A phenylalanine in a loop is the most distinctive residue of this site on the TOBE domain-containing protein from Dehalobacterium formicoaceticum. Beside that loop lie strands and a short helix. Every structure and every effect on binding described here is computed, not measured.

The target sequence: MGTGKAENVFDAEIISEGDAKFALANGVKISVSTELEGRVKVSIAPEDIILSGGTFISSARNMLKGVVTDLKIGDRSVQVLLDIGIPLVVLITRQSLQDMNIQKGNELYAVFKTMAVKVIKP

The starting design, a 78-residue minibinder: MSRRMSRAGARRFLRRFRREARRLDPALAEFYRLIGESFLQQLDAGRDPDEIFRELLEVISGYRRLRRIARRAWRAAS

That phenylalanine is the target's Phe56, and the binder's second and third helices lie against it. The binder's loops reach toward the target's Ser96 and Asn101. Each variant carries one mutation in the binder and is compared with the parent sequence, meaning the best design so far.

## Leu24Arg

Leu24, in the binder's first helix, has no lasting contact with the target. Does the Leu24Arg variant bind more tightly than the parent sequence?

Prediction: Yes, more tightly.

Arg24 forms a salt bridge with the target's Asp99 and a backbone hydrogen bond to its Gln95. These probably outweigh the costs: the binder's Arg65 loses its own bridge to Asp99, its Asp25 now lies near that like charge, and its Ile35 leaves the target's Phe56. Arg24 joins the parent sequence.

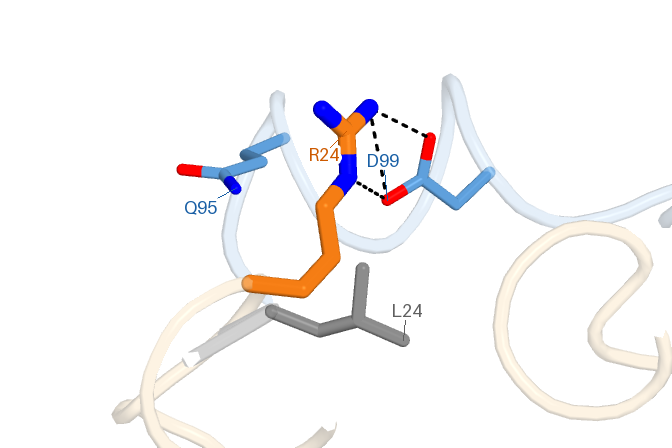
Leu24Arg beside the target's Gln95 and Asp99, with the old side chain gray, the new one orange and target residues blue. Throughout, dashed lines are the polar contacts of just the one model drawn; some don't hold up in repeat predictions, and the text doesn't count them.

## Asp25Met

Asp25, in a binder loop, hydrogen-bonds to the target's Ser96 but sits near its negatively charged Asp99. What does Asp25Met do to the strength of the complex?

Prediction: It weakens it.

Met25 rests against the target's Asp99 without the hydrogen bond, and the salt bridge to Asp99 passes from the binder's Arg24 back to Arg65. Removing the repulsion apparently cannot pay for these changes. Asp25 stays.

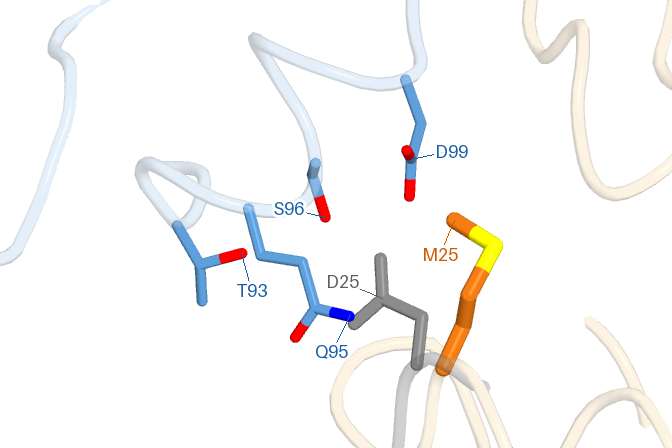
Asp25Met with the target's Gln95, Ser96 and Asp99.

## Asp25Phe

Now an aromatic ring replaces the same aspartate, the partner of the target's Ser96. Does Asp25Phe improve binding?

Prediction: No, binding declines sharply.

Phe25 only grazes the target's Gln95 and Asp99, and the binder's Arg24 again loses its bridge. Both replacements suggest that this polar spot suits a small hydrogen-bonding group better than a hydrophobic one.

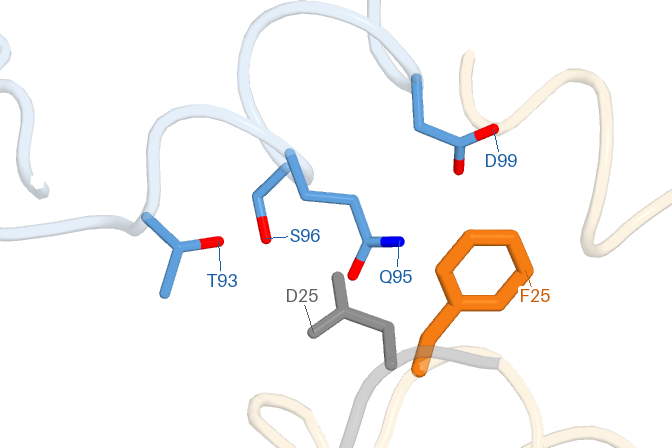
Asp25Phe with the target's Gln95, Ser96 and Asp99.

## Tyr63Phe

Tyr63, in the loop before the binder's fourth helix, lies against the target's Leu51 and Met100 and hydrogen-bonds to the Leu51 backbone. How does the Tyr63Phe variant bind compared with the parent sequence?

Prediction: It binds far more weakly.

The ring now touches the target's Ser52 and Met100, but the bond to Leu51 is gone, as is one from the binder's Val59 backbone to Ser52. Only a hydroxyl has been removed, so that group probably anchors the loop. Tyr63 stays.

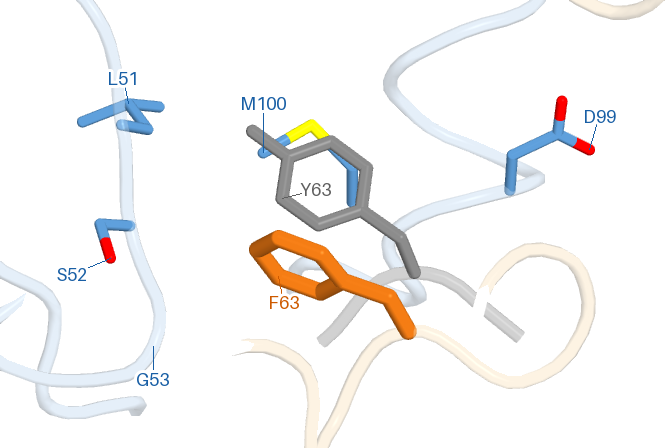
Tyr63Phe with the target's Leu51, Ser52 and Met100.

## Arg65Tyr

Arg65, in the binder's fourth helix, leans against the target's Asp99. After Arg65Tyr, how well does this binder bind?

Prediction: Probably less well than before.

Tyr65 touches the same aspartate, so the contacts say little about the decline. A positive charge near Asp99 may help even without a salt bridge. Arg65 stays.

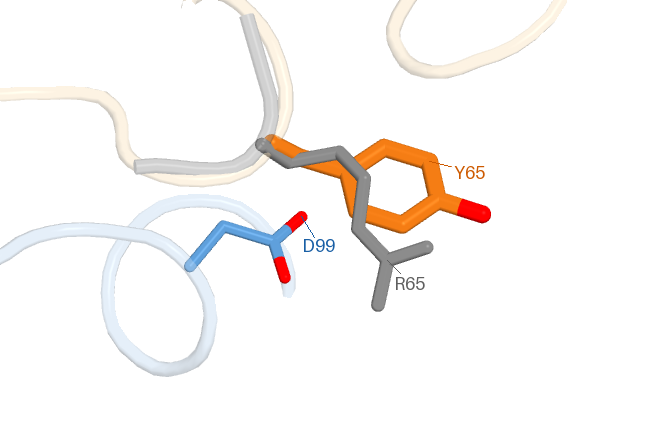
Arg65Tyr beside the target's Asp99.

## Phe31Ser

Phe31, in the binder's second helix, nestles against the target's Ile50, Ser52 and Phe56. Does the Phe31Ser variant bind more tightly than the parent sequence?

Prediction: No, far less tightly.

No reliable bound arrangement emerges, so there are no new contacts to read. A small polar serine presumably cannot cover this largely hydrophobic patch. Phe31 stays.

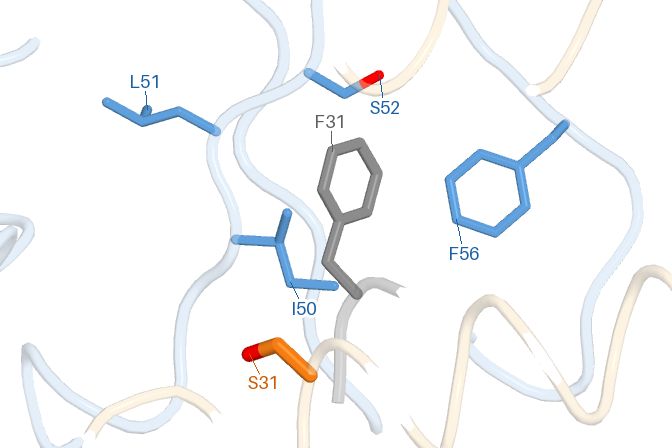
Phe31Ser with the target's Ile50, Ser52 and Phe56.

## Tyr63Lys

Back at the binder's Tyr63, a flexible, charged chain replaces the ring that meets the target's Leu51 and Met100. What does Tyr63Lys do to the strength of the complex?

Prediction: It weakens it greatly.

The binder's placement becomes uncertain. Lysine can donate hydrogen bonds, but it lacks a rigid ring to aim them, and its charge is probably unwelcome between hydrophobic neighbors.

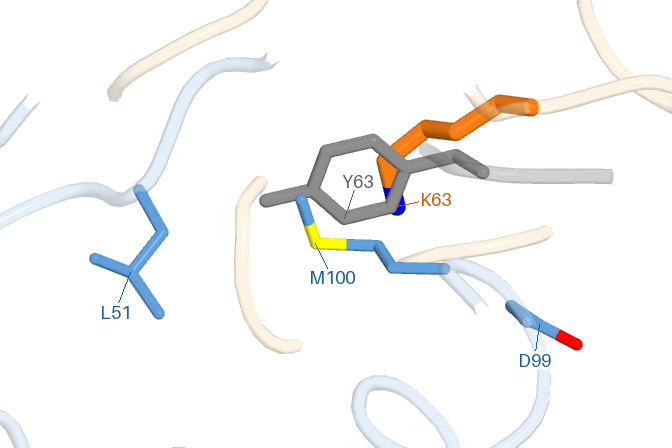
Tyr63Lys with the target's Leu51, Asp99 and Met100.

## Ser38Thr

Ser38, in the binder's second helix, hydrogen-bonds to the backbone of the target's Ile57. Does Ser38Thr, which adds a methyl group, improve binding?

Prediction: No, binding declines steeply.

The modelled complex is too uncertain to interpret. Threonine keeps a hydroxyl, so the trouble may be its branch, which could crowd the target's loop and suits a helix poorly. Ser38 stays.

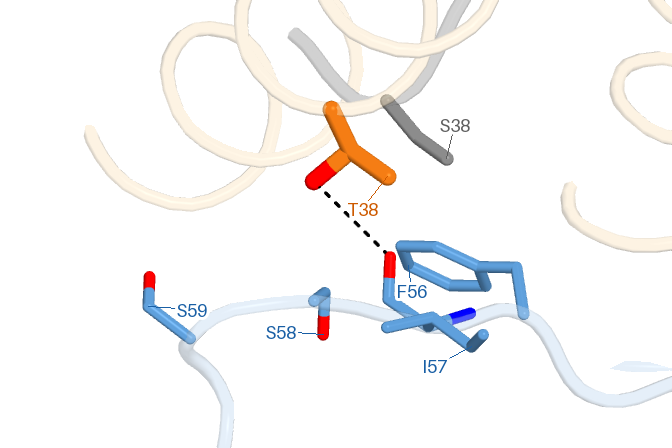
Ser38Thr with the target's Phe56, Ile57 and Ser58.

## Gly62Pro

Gly62, in the binder loop beside Tyr63, makes a backbone-to-backbone hydrogen bond with the target's Asn101. How does the Gly62Pro variant bind compared with the parent sequence?

Prediction: It binds more tightly.

Pro62 keeps that bond and sets its ring against the target's Ser52, Gly53 and Leu108. It likely fills space that glycine leaves empty, and may also stiffen the loop. Pro62 joins Arg24 in the parent sequence.

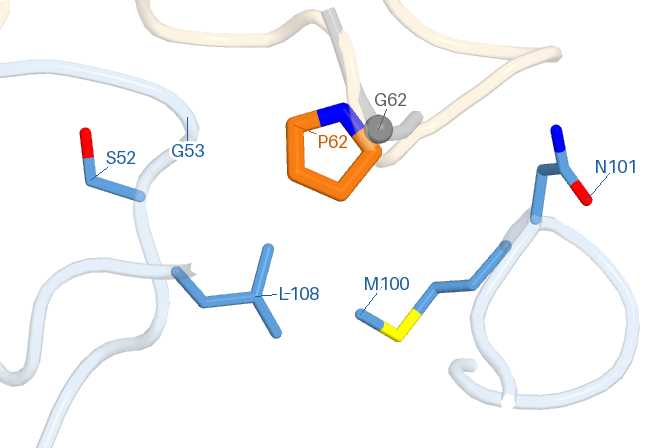
Gly62Pro with the target's Ser52, Gly53, Asn101 and Leu108.

## Glu58His

Glu58, in the binder's third helix, just brushes the target's Gly53 and Gly54. After Glu58His, how well does this binder bind?

Prediction: Probably about as well as before.

His58 hydrogen-bonds to the backbone of the target's Gly53. At the rim of an interface, such a bond may merely replace one to water. Glu58 stays.

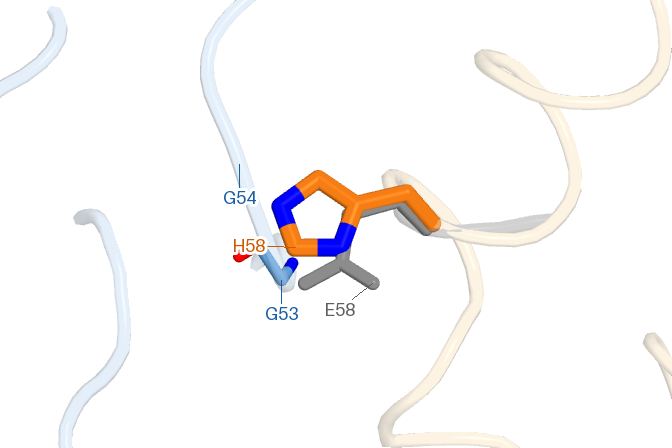
Glu58His beside the target's Gly53 and Gly54.

## Tyr63Val

Here a short hydrophobic side chain replaces the binder's Tyr63, with its bond to the target's Leu51 backbone. Does the Tyr63Val variant bind more tightly than the parent sequence?

Prediction: No, much less tightly.

Val63 touches the target's Asp99 and Met100 but not Leu51, and the binder's Arg24 and Arg64 lose hydrogen bonds along the same stretch. Together with phenylalanine and lysine, this suggests that the position needs both ring and hydroxyl.

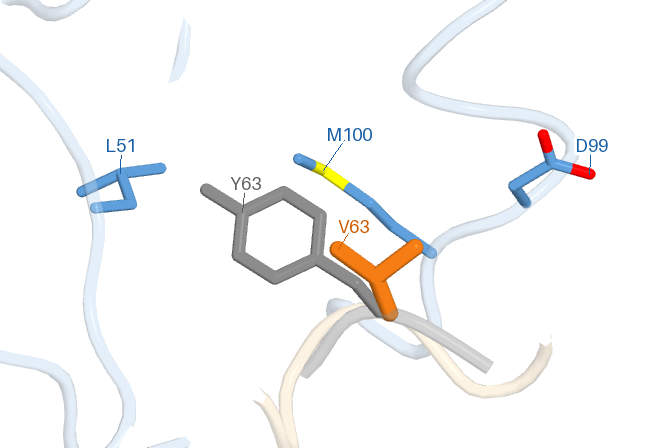
Tyr63Val with the target's Leu51, Asp99 and Met100.

## Phe31Ala

Alanine trims the binder's Phe31, which spans the target's Ile50, Ser52 and Phe56, to a methyl group. What does Phe31Ala do to the strength of the complex?

Prediction: It weakens it severely.

Ala31 reaches only Ile50. The binder's Ile35 and Ser38 now touch the target's Phe56, evidently without compensating. Since nonpolar alanine fares badly as serine does, lost bulk is the likely common cause.

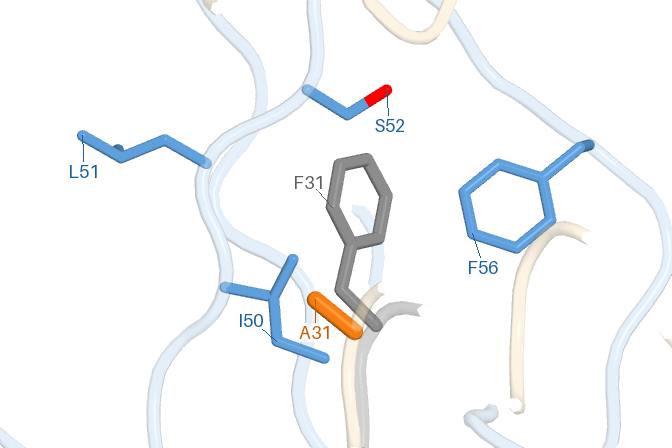
Phe31Ala with the target's Ile50, Ser52 and Phe56.

## Leu34Asp

Leu34, a helical turn beyond the binder's Phe31, lies against the target's Phe56 and Ala60. Does Leu34Asp improve binding?

Prediction: No, binding falls a long way.

Asp34 makes only glancing contact with the target's Ser58, Ser59 and Lys113, and the binder's distant Arg24 loses its bonds to the target. A short, charged group is probably a poor cover for an aromatic surface. Leu34 stays.

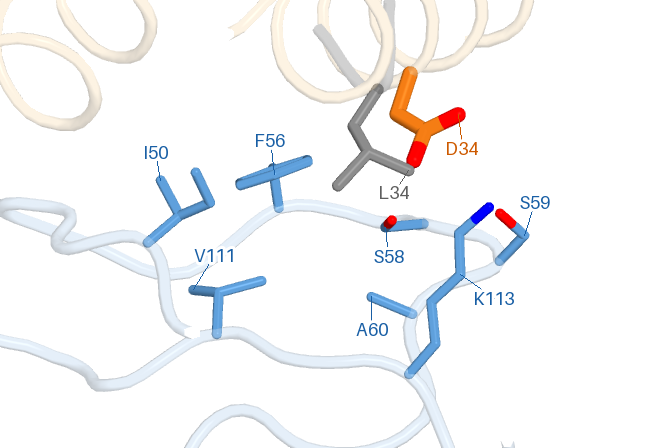
Leu34Asp with the target's Phe56, Ser58, Ser59, Ala60 and Lys113.

## Gln42Asn

Gln42, farther along the binder's second helix, rests against the target's Ile57. How does the shorter Gln42Asn variant bind compared with the parent sequence?

Prediction: It binds about as the parent does.

Asn42 scarcely reaches Ile57, while the binder's Glu30 pairs with the target's Lys113 and its Ile35 meets Phe56. Either the lost contact matters little or these gains offset it. Gln42 stays.

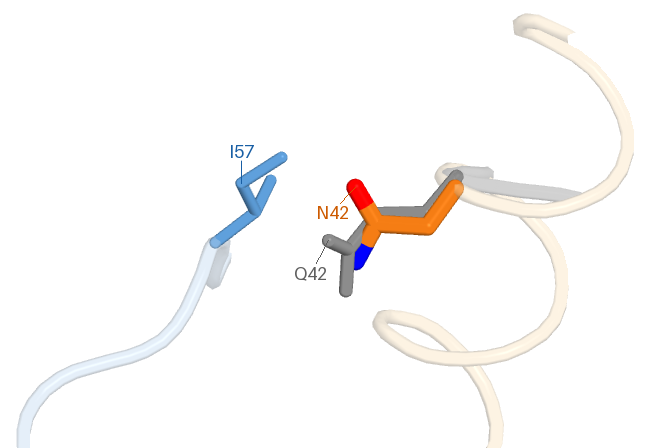
Gln42Asn beside the target's Ile57.

## Ser38Ile

Now a branched hydrocarbon replaces the binder's Ser38, the partner of the target's Ile57 backbone. After Ser38Ile, how well does this binder bind?

Prediction: Probably far less well than before.

Ile38 loses the hydrogen bond and presses against the target's Phe56, while the binder's Phe31 parts from both Ser52 and Phe56. The helix seems to shift, making new contacts with the target's Arg61. As with threonine, there may be no room for a branch.

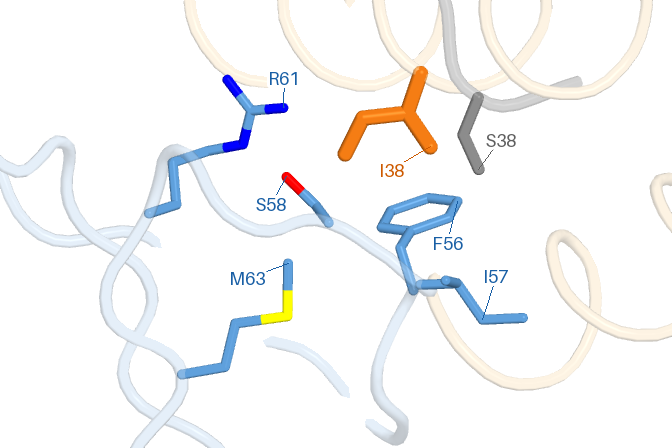
Ser38Ile with the target's Phe56, Ile57 and Arg61.

## Glu37Met

Glu37, in the binder's second helix, hydrogen-bonds to the target's Ser59. Does the Glu37Met variant bind more tightly than the parent sequence?

Prediction: No, about as tightly.

Met37 makes no consistent contact with the target, which suggests that the lost bond contributes little. Glu37 stays.

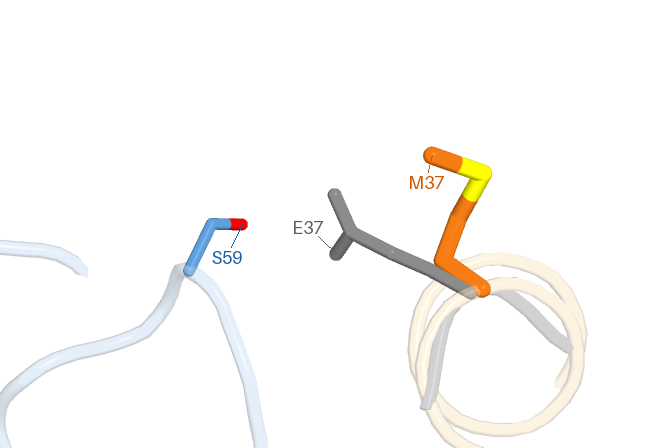
Glu37Met beside the target's Ser59.

## What the target asks of a binder

The best design carries Leu24Arg and Gly62Pro. Its modelled interface is confident, and it is predicted to bind far better than the starting design.

The final sequence: MSRRMSRAGARRFLRRFRREARRRDPALAEFYRLIGESFLQQLDAGRDPDEIFRELLEVISPYRRLRRIARRAWRAAS

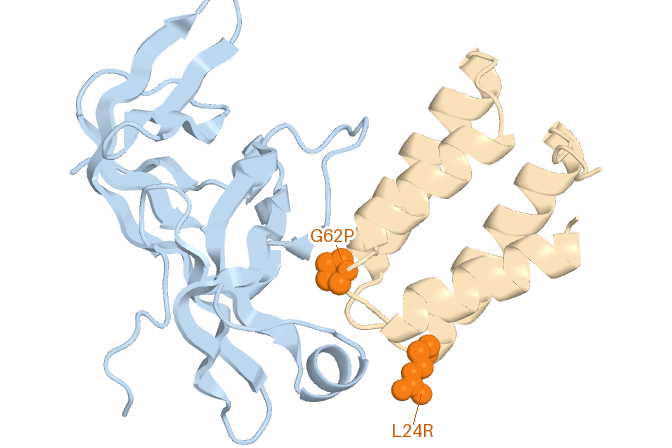
The whole final complex, with the target pale blue, the binder pale orange and the side chains that differ from the start as orange spheres.

The predictions favor large hydrophobic side chains over the target's Phe56, namely the binder's Phe31 and Leu34, with a small, unbranched Ser38 bonding to the target's Ile57 backbone. In the binder's loop they favor Pro62 against the target's Leu108, and Tyr63, whose hydroxyl reaches the target's Leu51 backbone. Near the target's Asp99 they favor arginines at binder positions 24 and 65, with Asp25 retained for its bond to the target's Ser96. Binder positions 37, 42 and 58 appear tolerant, though each is tested with only one replacement.

They disfavor shrinking position 31, putting a negative charge at 34, branching at 38, hydrophobic groups at 25, and giving up the tyrosine at 63, even for phenylalanine.